# Nanobody Changes Against a Bacterial PIN Domain-Containing Protein

The target, a bacterial PIN domain-containing protein: MSMVDANIILRYLLDDHAELSPKAAEILEQQTVTLPIEAACEVVYVLQKVYTVDRKTIQQQLTDLLNEALVTMNKPDVFLKALEYYSTSSLDFVDTVLCAYHTVEKQEIFTFDNKLNQFIRRADPSADTL

The starting nanobody, numbered straight along its chain: QVQLQESGGGLVQPGGSLRLSCAASGSDFGLYHFGWYRQAPGKQREQVATIFTGRLIEYADSVKGRFTISRDNAKNTVYLQMNSLKPEDTAVYYCNARLYGGFALVDESWGQGTQVTVSS

Modelled complex:
Amino acid sequence: MSMVDANIILRYLLDDHAELSPKAAEILEQQTVTLPIEAACEVVYVLQKVYTVDRKTIQQQLTDLLNEALVTMNKPDVFLKALEYYSTSSLDFVDTVLCAYHTVEKQEIFTFDNKLNQFIRRADPSADTL
Amino acid sequence: QVQLQESGGGLVQPGGSLRLSCAASGSDFGLYHFGWYRQAPGKQREQVATIFTGRLIEYADSVKGRFTISRDNAKNTVYLQMNSLKPEDTAVYYCNARLYGGFALVDESWGQGTQVTVSS
Repeated sequence: MSMVDANIILRYLLDDHAELSPKAAEILEQQTVTLPIEAACEVVYVLQKVYTVDRKTIQQQLTDLLNEALVTMNKPDVFLKALEYYSTSSLDFVDTVLCAYHTVEKQEIFTFDNKLNQFIRRADPSADTL
Repeated sequence: QVQLQESGGGLVQPGGSLRLSCAASGSDFGLYHFGWYRQAPGKQREQVATIFTGRLIEYADSVKGRFTISRDNAKNTVYLQMNSLKPEDTAVYYCNARLYGGFALVDESWGQGTQVTVSS
């Protein structure tokens, strides 16, 4: 089983490196690879903060990677829900992953972040929050 | 470093169309991210459209469905097709080019701008 890091994904999506971008495309298109959530979080961060890509575009691009089977992930339903929350809120992506775990897998989330607690309560009024 | 020159601006009636061109000179055109920005009198410059290489394209909400950014690597030219123009699209339109290396901006260039005026 092969994994990819954030840079493989970034060079593929941005297609902005003469040598590394074609190699990234070959890797994603010719074999089955796993994108770990840690790398996906870095991809989201870099696209937003370094390249100033808006949240809905980031959501669409990463959703397309999964739908086109260019990557696999351990918990694709959690990841897709996190992207949905990310595109419709001002939360950092990591916080939206926590919200997605709550929604998709019924995980109880403990946080001191009032913004995150308010978001969880709106998404699930029955949730206990701190 | 890349140099940019816009053309194609002008006066057009509401509902009309224009195509802006941005000619780029320099090497490695295919590795640059390009964008169109606009600035109306008394307002801040705002993003209109960005084409990162040809795979990733982004539009401002106000122009989605009406404007199309594209690039022609053979002609080293970026285009902005503007359809269904409205008076609020009146602005100076600027071409922008950015090159990144190692997640840092390495080169950025702006064109001189081309005026688009939408009025009856």

Every structure and every outcome described here is computed; none has been measured in a laboratory.

## Round 1: Glutamine in place of Glu58, tyrosine in place of Phe103

Problem: Glu58 sits in CDR2 of the nanobody and Phe103 in CDR3. What happens when glutamine takes the first position and tyrosine the second?

Solution: The pair is predicted to strengthen binding, and both changes enter the working design. Glu58 hydrogen-bonds to the backbone of the target's Asp54, but its negative charge lies close to that residue's own. Gln58 keeps this bond and adds one to the backbone of Thr52. Phe103 rests on the target's Leu10, Val46 and Tyr51; Tyr103 gives up Tyr51 but hydrogen-bonds to Glu42. Easing the repulsion between like charges probably helps, though the two changes are not separated.

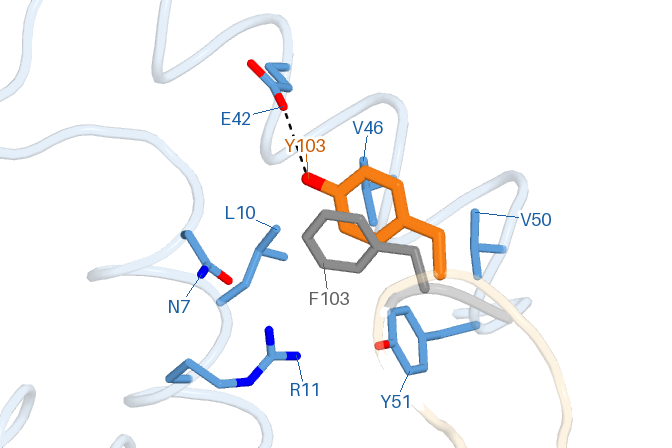
Tyrosine in place of Phe103, with the old side chain in gray, the new one in orange and target residues, including Leu10, Glu42, Val46 and Tyr51, in blue. The close-ups each come from a single predicted structure, whose polar contacts are dashed; a bond that most other predictions lack is treated as absent in the text.

## Round 2: Serine in place of Thr53

Problem: Thr53, in CDR2, differs from serine by a single methyl group. Can so small a trim matter?

Solution: By the model it matters a great deal: the serine version is a far better predicted binder and becomes the working design. Thr53 hydrogen-bonds to the backbone of the target's Leu14 and touches Leu14 and Asp15. Ser53 bonds to the backbone of Leu13 instead and still packs against Leu14. Nearby, the nanobody's His33 switches its hydrogen bond from Asp16 to the backbone of Leu14, and Arg55 gains a salt bridge with Glu68. The smaller side chain may allow a closer fit here.

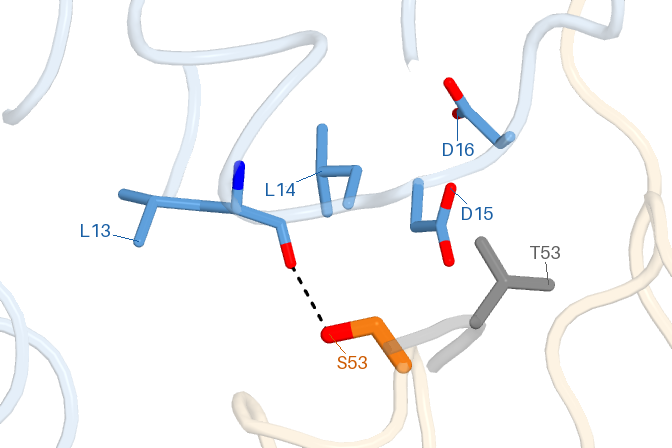
Serine in place of Thr53, shown with the target's Leu13, Leu14, Asp15 and Asp16.

## Round 3: Phenylalanine in place of Leu31, asparagine in place of Arg55

Problem: Leu31 is in CDR1 and Arg55 in CDR2. What if the first becomes aromatic and the second becomes shorter and neutral?

Solution: Predicted affinity decreases sharply, so the working design keeps Leu31 and Arg55. Phe31 still covers the target's His17 and Ala18, and reaches Asp16 too. Arg55 has much more to lose: a salt bridge with Glu68, a hydrogen bond to Tyr12, packing on Tyr12 and Leu13, and a bond from its own backbone to Gln61. Asn55 holds none of these reliably. The missing positive charge is a likely contributor, but the round does not isolate it.

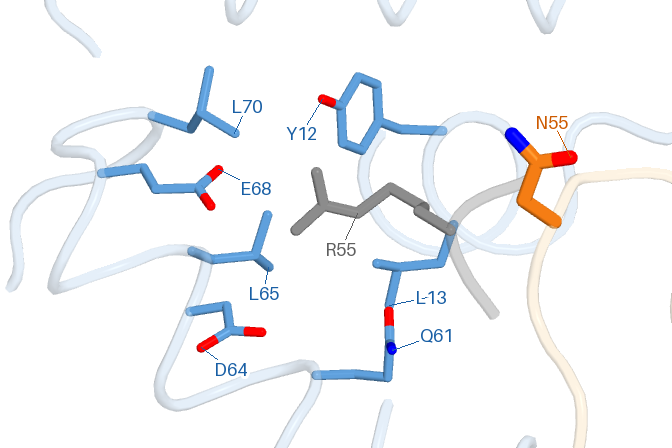
Asparagine in place of Arg55, shown with target residues including Tyr12, Leu13, Gln61 and Glu68.

## Round 4: Leucine in place of Phe52, valine in place of Ser53, tryptophan in place of Arg55

Problem: Three CDR2 positions change together, each to a hydrophobic residue. Does a greasier loop suit this surface?

Solution: This version is much less likely to bind, by the model, and the working design stands. Before the change, Phe52 packs on the target's Leu14, Tyr51 and Val53, Ser53 hydrogen-bonds to the backbone of Leu13, and Arg55 pairs with Glu68. Afterwards the model cannot place the loop with any certainty, so there are no new contacts to read. Valine and tryptophan cannot replace the polar and charged partnerships, which may be part of the trouble.

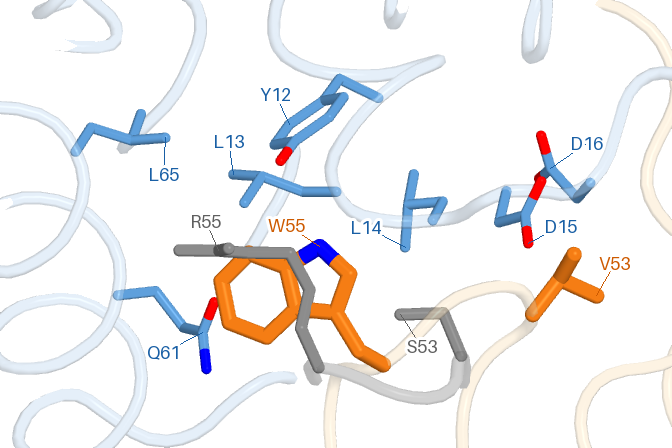
Tryptophan in place of Arg55 and valine in place of Ser53, laid onto the earlier design's pose near the target's Tyr12, Leu13, Leu14 and Gln61.

## Round 5: Serine in place of Leu56, glutamine in place of Ile57

Problem: Now two neighbouring hydrophobic residues of CDR2 turn polar. Will the target accept them?

Solution: The pair ranks far lower, and neither change is kept. Leu56 nestles against the target's Leu13, Val53 and Gln61, while the nanobody's Ile57 only grazes the target's Thr57. The changed loop has no dependable predicted position. Losing the hydrophobic side chain at 56 is a plausible cause, since it has more contact to lose, but the two effects remain tangled.

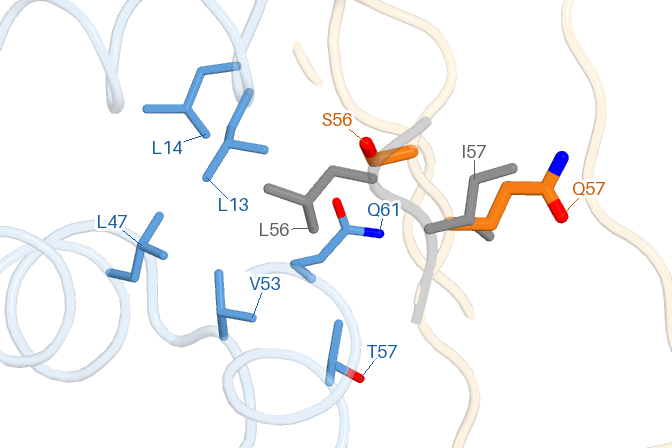
Serine in place of Leu56 and glutamine in place of Ile57, laid onto the earlier design's pose near the target's Leu13, Val53, Thr57 and Gln61.

## Round 6: Glycine in place of Asp28

Problem: Asp28 lies in CDR1. What does binding gain or lose when its charged side chain disappears?

Solution: Practically nothing: predicted affinity is about level, and the working design retains Asp28. Neither the aspartate nor the glycine makes a lasting contact with the target, which fits the flat result.

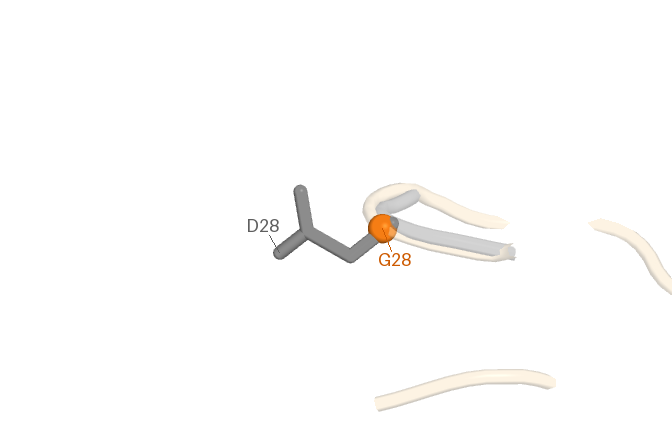
Glycine in place of Asp28, with no target residue close enough to be drawn.

## Round 7: Asparagine in place of His33, tyrosine in place of Gln58

Problem: His33 is in CDR1 and Gln58 in CDR2. Could a smaller polar residue at one and a large aromatic at the other do their jobs?

Solution: Together they are predicted to weaken binding severely, and the working design is unchanged. His33 hydrogen-bonds to the backbone of the target's Leu14 and packs on Leu14, Asp16 and Tyr51. Gln58 bonds to the backbone of Thr52 and Asp54 and rests on Val53 and Thr57. No trustworthy placement emerges for either replacement. Tyrosine's bulk may not fit where glutamine did, though asparagine could equally be to blame.

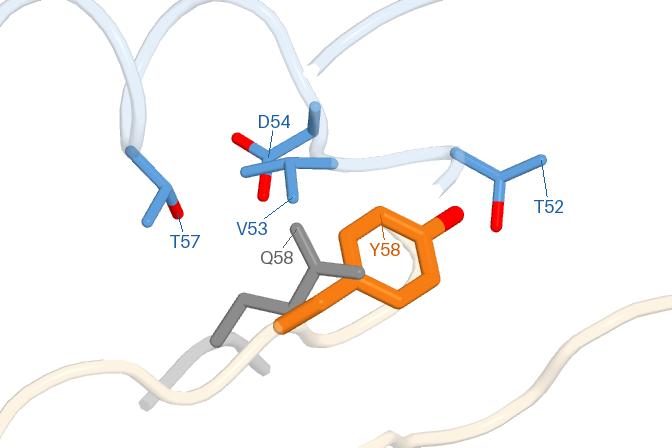
Tyrosine in place of Gln58, shown with the target's Thr52, Val53, Asp54 and Thr57.

## Round 8: Serine in place of Leu56, isoleucine in place of Gly102

Problem: Serine returns at position 56, this time with isoleucine at 102 in CDR3. Does the new partner alter the picture?

Solution: It does not rescue the design, which is a far poorer predicted binder, so Leu56 and Gly102 remain. Leu56 again stands to lose its packing on the target's Leu13, Val53 and Gln61; Gly102 has no firm contact at this stage. The new pose is too uncertain to interpret. A second steep fall with Ser56 is suggestive, but isoleucine's added bulk may also contribute.

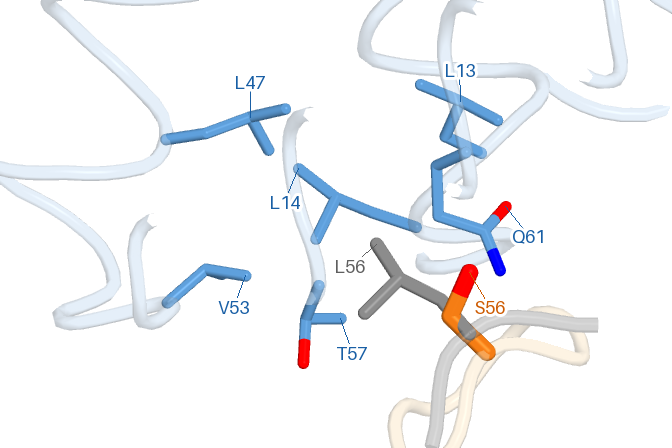
Serine in place of Leu56, laid onto the earlier design's pose near the target's Leu13, Leu14, Val53 and Gln61.

## Round 9: Lysine in place of Leu31, tryptophan in place of His33, threonine in place of Phe52

Problem: Two CDR1 residues and one from CDR2 change at once. Can lysine, tryptophan and threonine share the work of the originals?

Solution: Apparently not, as predicted binding weakens greatly and all three are dropped. Leu31 covers the target's His17 and Ala18, His33 bonds to the backbone of Leu14, and Phe52 packs on Leu14, Tyr51 and Val53. The model offers no reliable arrangement for the replacements. Threonine is smaller and lacks an aromatic ring, a possible weakness at 52, but blame cannot be divided among the three.

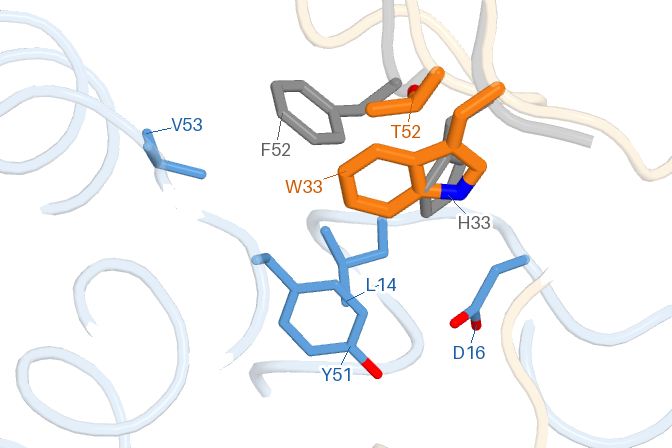
Tryptophan in place of His33 and threonine in place of Phe52, shown with the target's Leu14, Asp16, Tyr51 and Val53.

## Round 10: Arginine in place of Ser53

Problem: Position 53 lies near the acidic Asp15 and Asp16 of the target. Would a positive charge do well there?

Solution: Predicted affinity drops steeply, and Ser53 stays. This is a single change, so the loss belongs to it. Ser53 hydrogen-bonds to the backbone of the target's Leu13 and packs on Leu14; Arg53 has no settled position. Arginine is probably too large for a place that serine fills neatly, whatever its charge might offer.

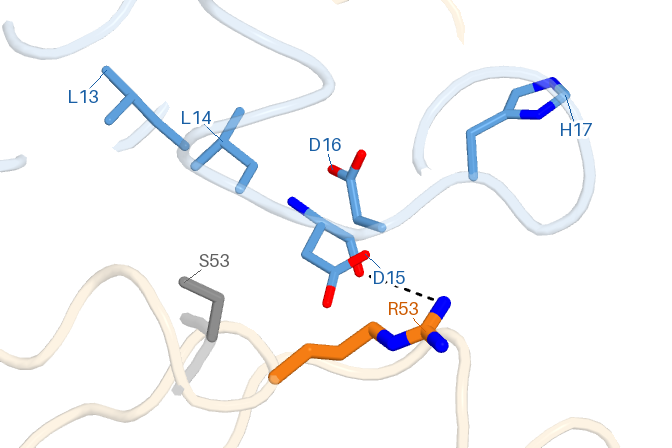
Arginine in place of Ser53, shown with the target's Leu13, Leu14, Asp15, Asp16 and His17.

## Round 11: Leucine in place of Tyr100

Problem: Tyr100 belongs to CDR3. Can leucine, hydrophobic but not aromatic, stand in for it?

Solution: It is a poorer predicted binder, and Tyr100 is retained. The tyrosine packs on the target's Val50 and Tyr51, whereas leucine touches only Tyr51. The thinner contact may account for some of the loss, but it does not prove that a large side chain is essential here.

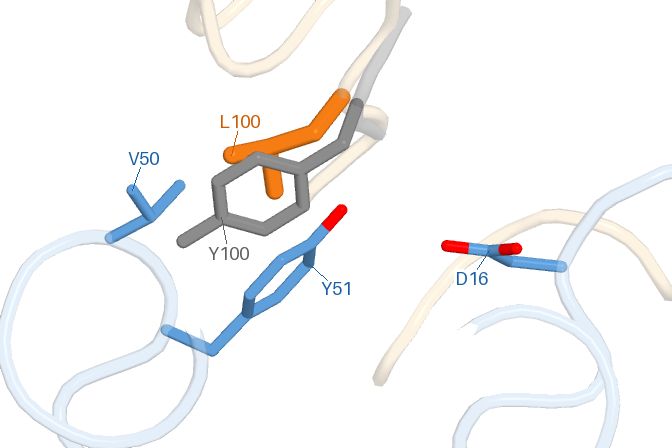
Leucine in place of Tyr100, shown with the target's Asp16, Val50 and Tyr51.

## Round 12: Valine in place of His33, tyrosine in place of Arg55, leucine in place of Tyr100

Problem: Leucine comes back at 100, joined by valine at 33 and tyrosine at 55. How does the trio fare?

Solution: It is far less likely to bind, by the model, and the working design carries on unaltered. His33 loses its hydrogen bond to the backbone of the target's Leu14, and Arg55 its salt bridge with Glu68, with nothing dependable in their place. Tyrosine has no positive charge to offer Glu68, a likely handicap, though the round cannot apportion the damage.

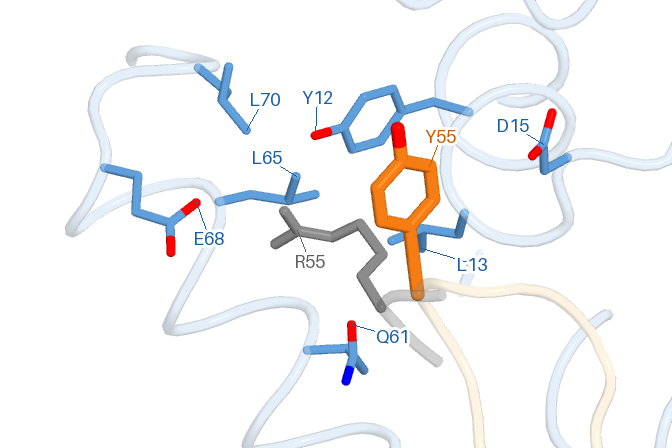
Tyrosine in place of Arg55, shown with target residues including Tyr12, Leu13, Gln61 and Glu68.

## Round 13: Valine in place of Tyr59, aspartate in place of Tyr100

Problem: Tyr59 sits at the edge of CDR2, and Tyr100 in CDR3. What if the first shrinks and the second turns acidic?

Solution: The pair ranks lower, and both tyrosines are kept. Tyr59 merely brushes the target's Asp54, and Val59 makes no lasting contact. Asp100 holds on to Tyr51 but loses Val50. Elsewhere, Arg55 loses its hydrogen bond to Tyr12 and Tyr103 its packing on Leu10. A charged side chain is probably a weaker match for this partly hydrophobic patch, but the changes are not separated.

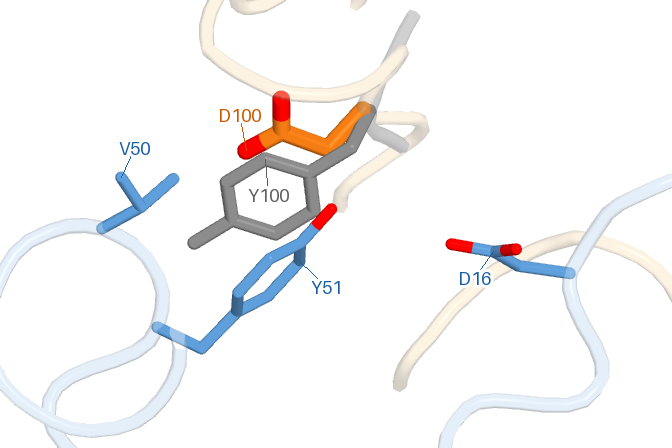
Aspartate in place of Tyr100, shown with the target's Asp16, Val50 and Tyr51.

## Round 14: Alanine in place of Leu56, histidine in place of Tyr100, leucine in place of Gly102

Problem: Alanine is hydrophobic like leucine, only smaller. Is that enough at 56, with histidine at 100 and leucine at 102?

Solution: The combination is predicted to weaken binding heavily, so none of it is adopted. Leu56 packs on the target's Leu13, Val53 and Gln61, and Tyr100 on Val50 and Tyr51; the altered versions have no pose worth trusting. Alanine may be too short to fill leucine's place, but its two companions could share the responsibility.

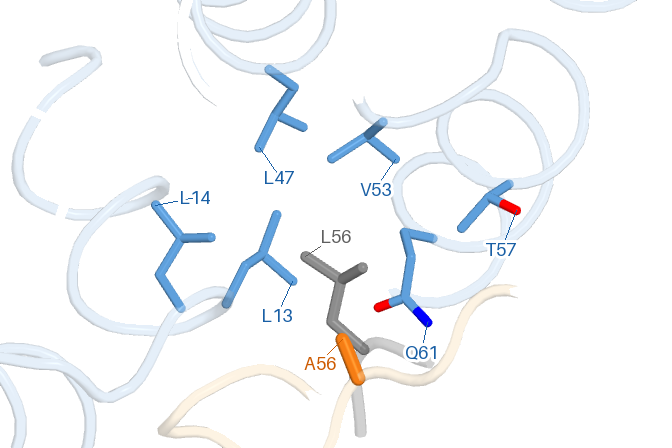
Alanine in place of Leu56, laid onto the earlier design's pose near the target's Leu13, Leu14, Val53 and Gln61.

## Round 15: Serine in place of Gly30, arginine in place of Tyr32, glycine in place of Tyr100

Problem: Two CDR1 residues change, and Tyr100 loses its side chain altogether. Should we expect a gap in the interface?

Solution: The trio is a better predicted binder, and all three changes join the working design. Gly100 barely meets the target's Asp16 and Tyr51, so the old packing on Val50 is indeed gone. Yet the backbone of the nanobody's Gly101 now hydrogen-bonds to Asp16 and Tyr51, and Tyr103 also packs on Asn7. Ser30 only skims Asp15, as Gly30 did, and neither Tyr32 nor Arg32 has a firm contact. Removing the bulk at 100 may let the loop come closer, but the gain belongs to the trio.

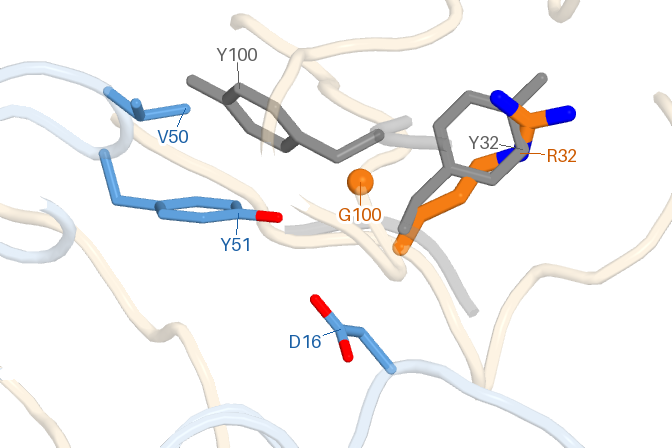
Glycine in place of Tyr100 and arginine in place of Tyr32, shown with the target's Asp16, Val50 and Tyr51.

## Round 16: Glutamate in place of Gly102

Problem: In the new working design, the backbone of Gly102 hydrogen-bonds to the target's Tyr51. Can position 102 now carry an acidic side chain?

Solution: Predicted affinity decreases, and Gly102 stays. The backbone at 102 now bonds to the target's Arg11 instead of Tyr51. Gly101 loses its backbone bond to Asp16, and Tyr103 its packing on Glu42. The larger, charged residue probably disturbs a loop that works through its backbone.

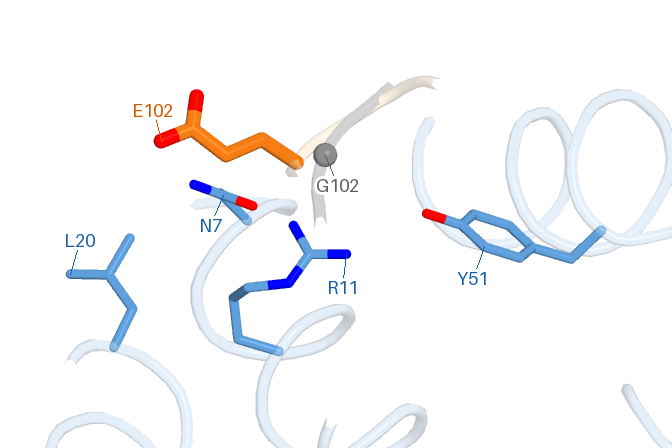
Glutamate in place of Gly102, shown with the target's Asn7, Arg11, Leu20 and Tyr51.

## The final design

The overall best is the working design from round 15, with Ser30, Arg32, Ser53, Gln58, Gly100 and Tyr103. It is predicted to bind far more strongly than the starting nanobody.

The final nanobody: QVQLQESGGGLVQPGGSLRLSCAASGSDFSLRHFGWYRQAPGKQREQVATIFSGRLIQYADSVKGRFTISRDNAKNTVYLQMNSLKPEDTAVYYCNARLGGGYALVDESWGQGTQVTVSS

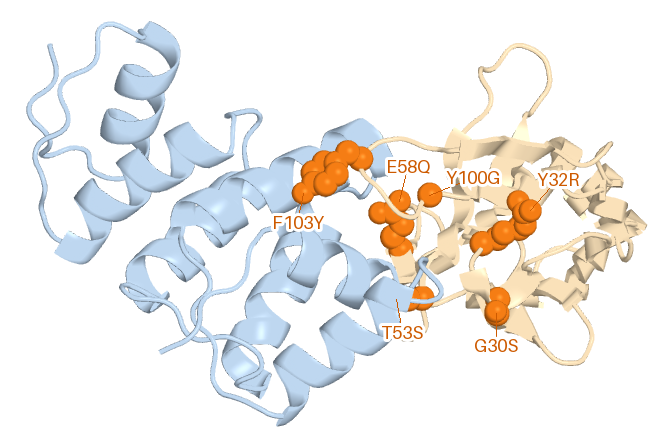
The whole final complex, with the target in pale blue, the nanobody in pale orange and the side chains that differ from the start as orange spheres.

## What this target wants from a binder

The predictions favor a CDR2 that mixes small, charged and hydrophobic side chains. The clearest lesson is at 53: serine beats threonine, and arginine alone is costly, so keep this position small and able to hydrogen-bond to the target's Leu13 backbone. At 55, arginine suits Glu68 and Tyr12; every neutral replacement accompanies a large loss, though always in company. Leu56 and Phe52 supply hydrophobic contact, and shrinking either looks risky, with the same caution. At 58, glutamine serves the backbone of Thr52 and Asp54 without adding negative charge beside Asp54.

In CDR1, His33 appears worth keeping for Leu14, although its replacements were never tested alone. Leu31 covers His17 and Ala18, but its own importance is unresolved, and Asp28 seems free to vary.

In CDR3, the predictions favor tyrosine at 103, where it reaches Glu42, and glycine at 102, where glutamate alone does harm. Position 100 defies a simple rule: leucine is worse than tyrosine, yet glycine belongs to the best design. There, avoid judging a residue by its own contacts alone, because its neighbours' backbone may do the work.